# Fitting a minibinder to the helical face of a Bacteroidota toxin

This site on a Bacteroidota toxin poses a problem of mixed chemistry. Its largely helical surface sets aliphatic and aromatic side chains among charged and polar ones, so a binder must cover the oily patches without stranding the polar groups beside them.

Target sequence: MVSYKFTKEAILDLSEIWNYTIETWSEKQADKYYGLIINECNLLAKSPELGRSYFEVYPGLFGQKIAKHIIFYRRLDHSTIEIARILHEIRDLNNELNPTKQ

Starting minibinder, 82 residues: MSKEEFLEAVLEAADNGELSEEVIEKLEDPESPEGKRLLEALKEVFEKMGVYLSFKDPISAWKFLKKILKNPKFFLKFIKKQ

Computed backbone of the complex, before any changes:
Amino acid sequence: MVSYKFTKEAILDLSEIWNYTIETWSEKQADKYYGLIINECNLLAKSPELGRSYFEVYPGLFGQKIAKHIIFYRRLDHSTIEIARILHEIRDLNNELNPTKQ
Amino acid sequence: MSKEEFLEAVLEAADNGELSEEVIEKLEDPESPEGKRLLEALKEVFEKMGVYLSFKDPISAWKFLKKILKNPKFFLKFIKKQ
Repeated sequence: MVSYKFTKEAILDLSEIWNYTIETWSEKQADKYYGLIINECNLLAKSPELGRSYFEVYPGLFGQKIAKHIIFYRRLDHSTIEIARILHEIRDLNNELNPTKQ
Repeated sequence: MSKEEFLEAVLEAADNGELSEEVIEKLEDPESPEGKRLLEALKEVFEKMGVYLSFKDPISAWKFLKKILKNPKFFLKFIKKQ
């Protein structure tokens, strides 16, 4: 049995993605993109090896690109991953994951 | 009213623009009675969804409450989806 759970930070990331997509496109596109992200989270829970290593950022961190975002996750135990952040690949990555961020 | 009903009522009021700036500031304040009530409701509802909320200090809680109230439509969908 495999599962995933969100951190509170990842939930906030999702809310920002959803709102941005509504403001730029539509609620229907926002719901579709939300579903795309959720489906990828389910896939990563089943096959956590699909993501690439981001160990240079944090020990044990993996990332999986989906559309314009990267789903960052860690293994919590043998059957569970934790979705730590969902960040835009260009806009967010350096500022949100840098431990020395100003 | 239940914690879930309170949370939904607050989010609906925020979505409809029915909360004054003064009320929003109190709801965002995790040390106020209003903010404590909102945090307790969020913790209960999110725990049922498998998301455990903890905050190291009041500033972290304030930032979380602020983001909740700035995104009421998303959080209404998120909590009702489960």

All structures and binding outcomes here come from a prediction model, and none is measured. Each design applies swaps to the working design, the best so far. Swapped residues always belong to the binder.

## F55M+F75L

Loop residue F55 rests against the target's K8, while F75 in helix 5 covers target residues I11, L12 and S15. With both swaps in place, the binder appears to fall far short of the working design in predicted binding. The model finds no reliable pose. Losing either ring could be responsible.

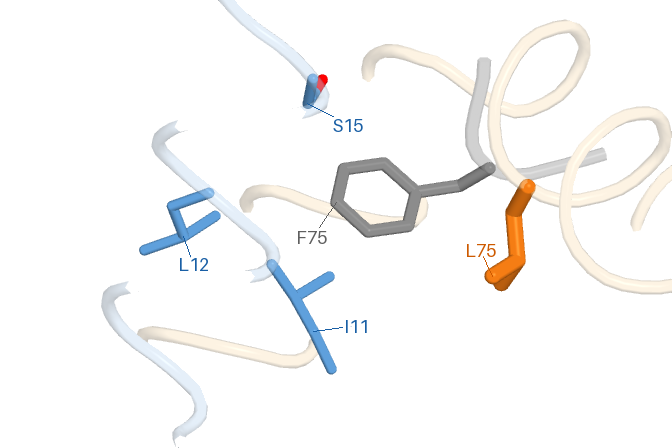
F75L beside target residues I11, L12 and S15, with the old side chain gray, the new one orange and the target's residues blue. Dashes in these pictures mark polar contacts in a single prediction; only those that persist from model to model count as bonds in the text.

## K73N+F75Q+K77D

In helix 5, K73 grazes the target's E27, F75 covers its I11, L12 and S15, and K77 lies against its W18 while pairing with E27 and D31. Should these swaps be adopted, the target is predicted to be held far more weakly. No dependable pose emerges. Aspartate facing acids and glutamine on an oily patch are both plausible liabilities.

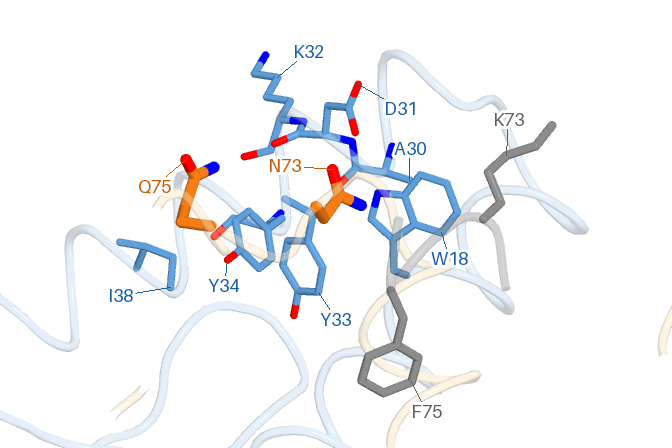
F75Q and K73N laid onto the earlier pose, with target residues including W18, D31 and Y34.

## F75L

Here only F75 changes, the ring over the target's I11, L12 and S15. By the model's reckoning, this variant is a far weaker binder than the working design. Its placement is uncertain. Leucine is hydrophobic too, so the position probably needs phenylalanine's size or flat face. This swap alone could account for the F55M+F75L result.

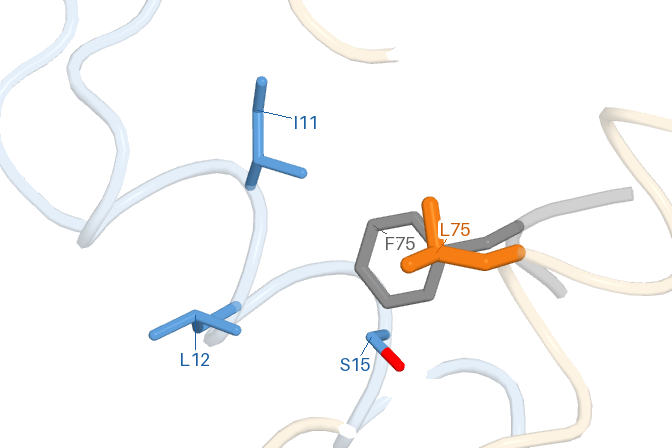
F75L beside target residues I11, L12 and S15.

## F64L+F74M

F64 in helix 4 contacts the target's K8 and L12, and F74 in helix 5 nestles among its L14, S15, W18 and Y34. Once both swaps are made, binding is expected to drop sharply. The model cannot dock the variant with confidence. Aliphatic chains may fit these surfaces less well than rings, though neither swap is isolated.

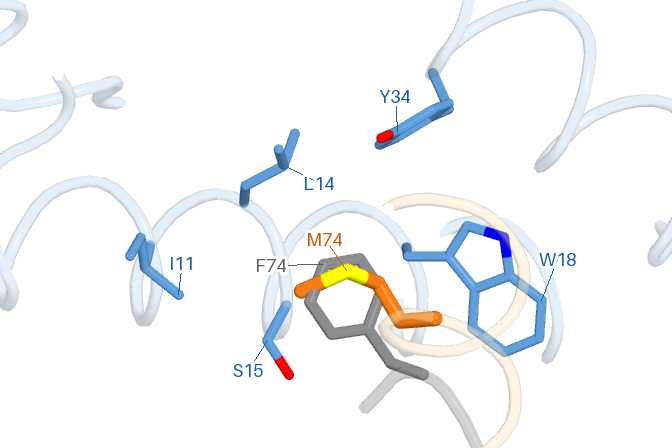
F74M among target residues I11, L14, S15, W18 and Y34.

## S54Q+K67M

Loop residue S54 hydrogen-bonds through its backbone to the target's K8. K67 in helix 4 leans on the target's L12 and forms a salt bridge with E16. Next to the working design, this variant is predicted to bind far worse. No trustworthy pose remains. Methionine cannot pair with E16, a possible cause, but glutamine might also disturb the loop.

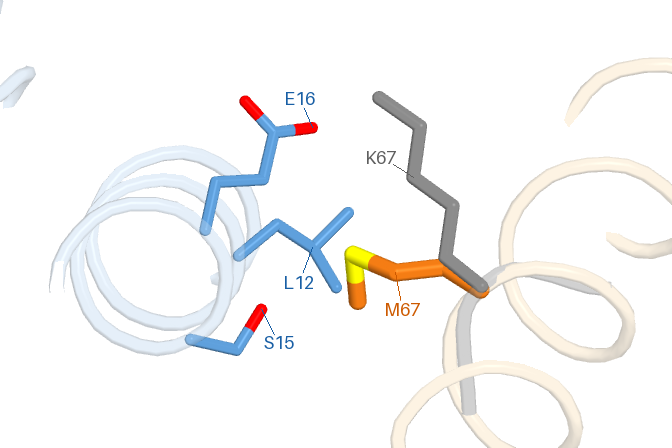
K67M laid onto the earlier pose, near target residues L12, S15 and E16.

## N71L+F74W+F78L

Loop residue N71 touches the target's S15 and hydrogen-bonds to N19. In helix 5, F74 meets the target's L14, S15, W18 and Y34, and F78 meets I11. With these swaps in place, modelled binding appears far below that of the working design. The pose is unresolved. A lost polar partner, an oversized ring or thinner cover over I11 could each contribute.

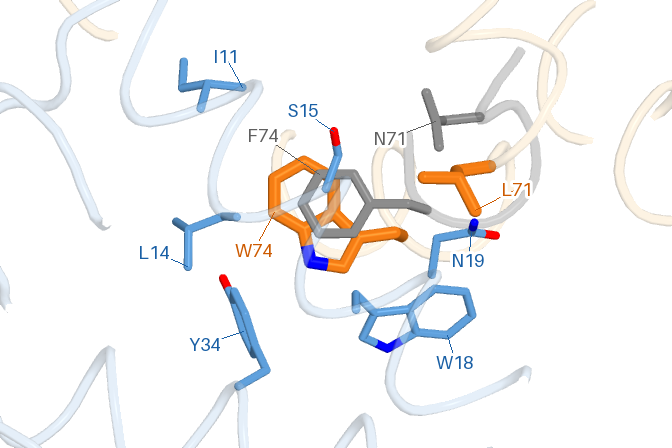
F74W and N71L, with target residues including L14, W18, N19 and Y34.

## F64Y

F64 lies across the target's K8 and L12. Should tyrosine replace it, the target is predicted to be held far more tightly, and this becomes the working design. Y64 keeps both contacts and adds a hydrogen bond to the backbone of K8, while the binder's V51 gains contact with the target's F6. The hydroxyl probably anchors a ring that already fits.

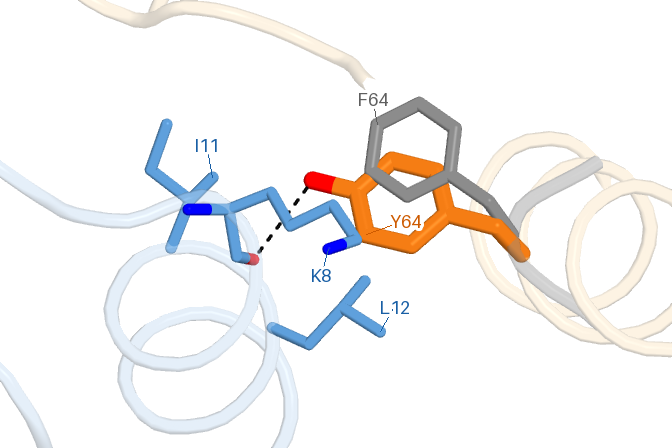
F64Y beside target residues K8, I11 and L12.

## G50Y+V51L+K81W

In the loop, G50 skims the target's K5 and F6, and V51 contacts F6, K8 and I11. K81 in helix 5 rests on the target's Y34. By the model's reckoning, this variant binds far more weakly than the working design. The pose shifts: Y50 only brushes K5, L51 keeps F6 and I11 but loses K8, and W81 stays against Y34. The added bulk finds no new partners and may displace the loop.

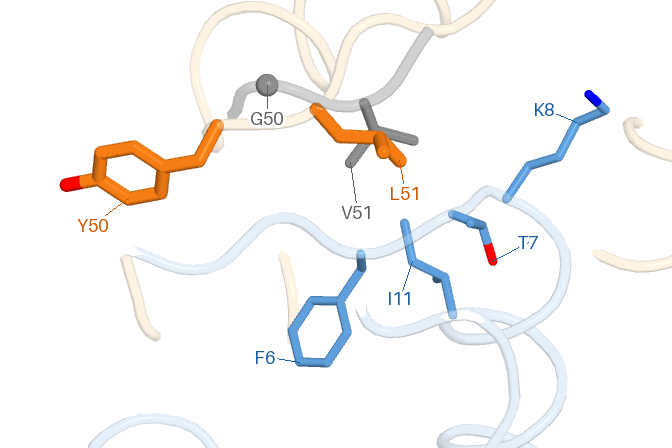
V51L and G50Y near target residues F6, T7, K8 and I11.

## K73R

In the working design, K73 lies along the target's W18 and pairs with E27. Once arginine is substituted, binding is expected to stay about level, so lysine remains. R73 makes the same contacts, although the binder's N71 loses its hydrogen bond to the target's N19. Either long, positive side chain seems to suit this spot.

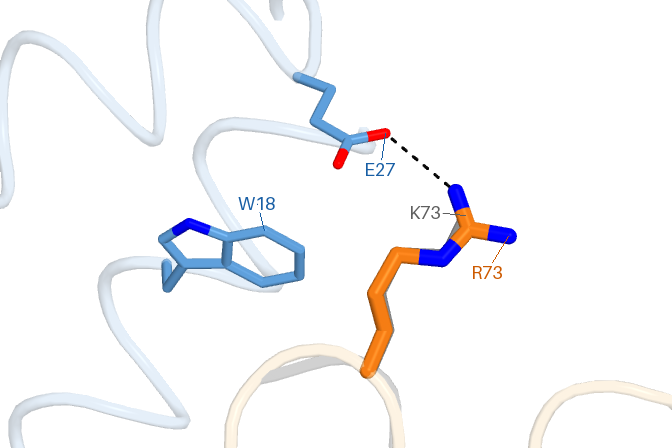
K73R beside target residues W18 and E27.

## F74S

F74 sits among the target's L14, S15, W18 and Y34. Next to the working design, the serine variant is predicted to bind far worse. It has no convincing pose. A small polar side chain probably leaves this mostly hydrophobic pocket unfilled.

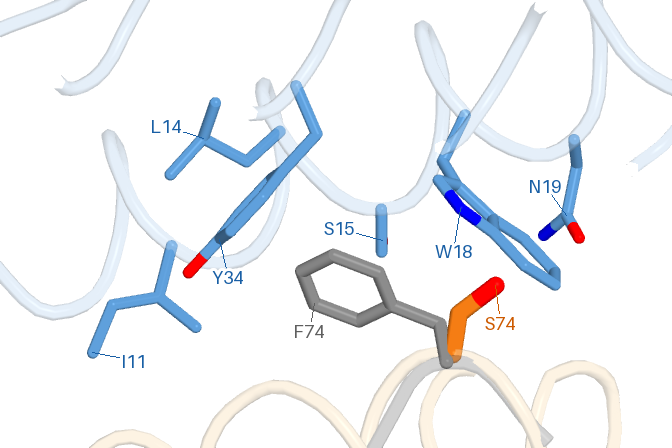
F74S laid onto the earlier pose, with target residues including L14, S15, W18 and Y34.

## F74A

This swap exchanges the same ring, bordered by the target's L14, S15, W18 and Y34, for a methyl group. With alanine in place, the binder appears to trail the working design badly in predicted binding. Again the pose is uncertain. Alanine is nonpolar, which suggests that lost volume matters even without serine's hydroxyl.

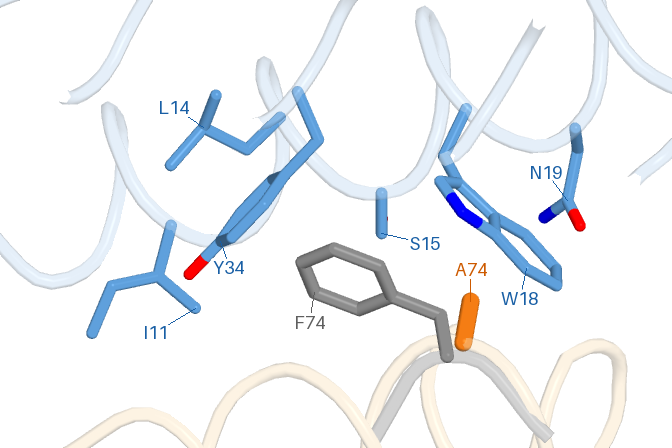
F74A laid onto the earlier pose, with target residues including L14, S15, W18 and Y34.

## F74E

Glutamate now replaces the ring that meets the target's L14, S15, W18 and Y34. Should it be adopted, the target is expected to be held far more weakly. The binder takes a different pose, with E74 making no lasting target contact. Burying a charge in this pocket would probably be costly.

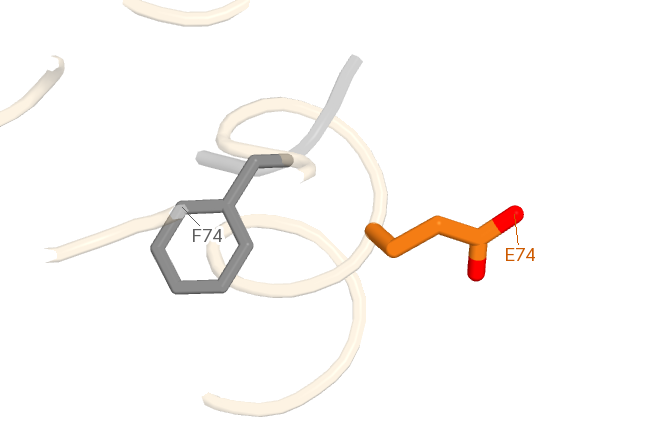
F74E with the old binder laid onto the new pose, where no target residue is close enough to be drawn.

## Y64R+F74L

Y64 contacts the target's K8 and L12 and hydrogen-bonds to the K8 backbone, while F74 occupies the pocket beside W18. By the model's reckoning, this variant is a far weaker binder than the working design. No pose is credible. Arginine may be repelled by K8, and leucine may underfill the pocket, but their effects cannot be separated.

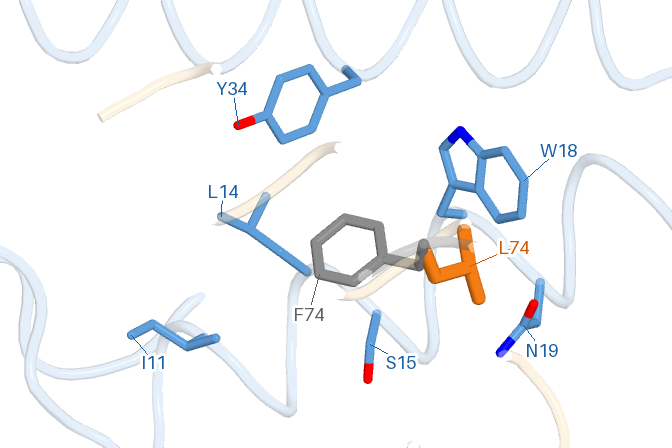
F74L laid onto the earlier pose, with target residues including L14, S15, W18 and Y34.

## I68V+N71S

I68 in helix 4 has no persistent target contact, and N71 hydrogen-bonds to the target's N19. Once both swaps are made, binding is expected to increase, and this becomes the working design. V68 stays off the target, S71 keeps the hydrogen bond, and the binder's F75 regains a contact with the target's L12 seen at the start. The smaller side chains may let helix 5 settle closer, though neither can be credited alone.

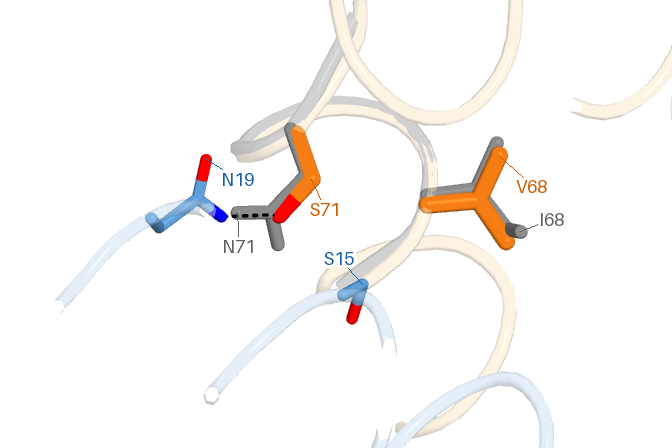
N71S and I68V, with target residues S15 and N19.

## A9S+F46Y+Y52I

F46 in helix 3 touches the target's I11, whereas A9 in helix 1 and loop residue Y52 make no consistent target contact. Next to the working design, this variant is predicted to bind better, and all its swaps carry forward. Y46 reaches K8 as well as I11, I52 grazes K8, and S9 stays clear. Fuller cover around K8 may explain the gain, but no swap is tested separately.

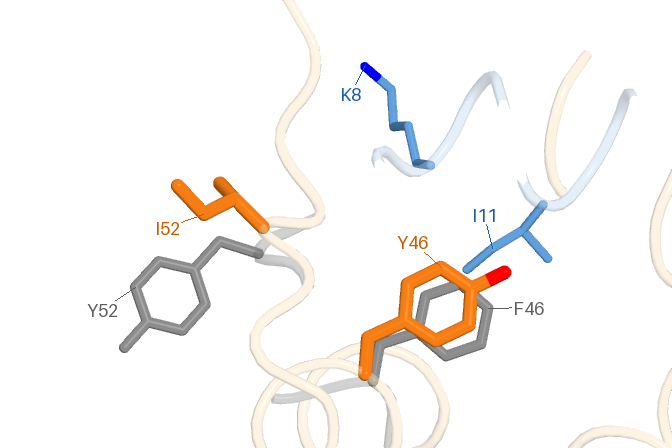
F46Y and Y52I near target residues K8 and I11.

## S2T+E25D+S54D

Loop residue S2 and E25 in helix 2 have no stable target contact, while the backbone of S54 hydrogen-bonds to the target's K8. With these swaps in place, the binder appears to roughly match the working design in predicted binding, and they are not kept. T2 and D25 stay off the interface. D54 retains the backbone bond and adds a salt bridge with K8, so the contacts do not explain the level result.

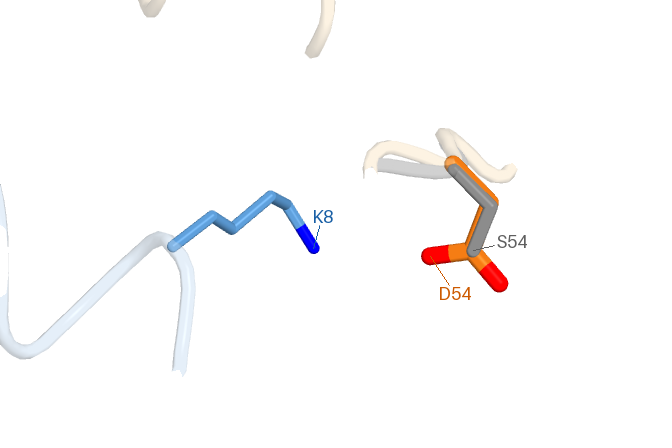
S54D beside target residue K8.

## What the target wants

The best design combines A9S+F46Y+Y52I+F64Y+I68V+N71S. It is predicted to bind far better than the start, with a confidently modelled interface.

Final sequence: MSKEEFLESVLEAADNGELSEEVIEKLEDPESPEGKRLLEALKEVYEKMGVILSFKDPISAWKYLKKVLKSPKFFLKFIKKQ

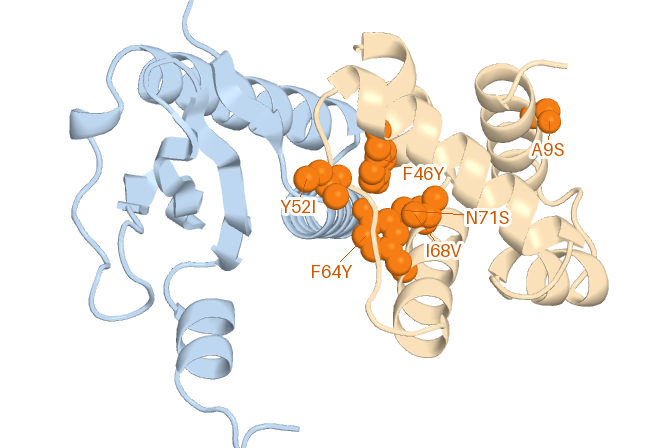
The final complex, with the target pale blue, the binder pale orange and side chains that differ from the start as orange spheres.

The predictions favor an aromatic core. Binder F74 fills the pocket formed by the target's L14, S15, W18 and Y34, F75 covers I11, L12 and S15, and F78 meets F6 and I11. Position 64 does best with tyrosine, which combines packing with a hydrogen bond to the target's K8 backbone. Binder residues Y46, V51, L53, S54 and F55 also gather around K8.

At the rim, the favored design has long, positive side chains: binder K67 faces the target's E16, K73 faces E27, and K77 faces E27 and D31. A small polar residue at binder position 71 keeps the hydrogen bond to the target's N19.

The clearest things to avoid are small or acidic residues at binder position 74 and leucine at 75. Removing the rim's positive charges and enlarging positions 50 and 51 also look unfavorable, although that evidence comes only from combined swaps.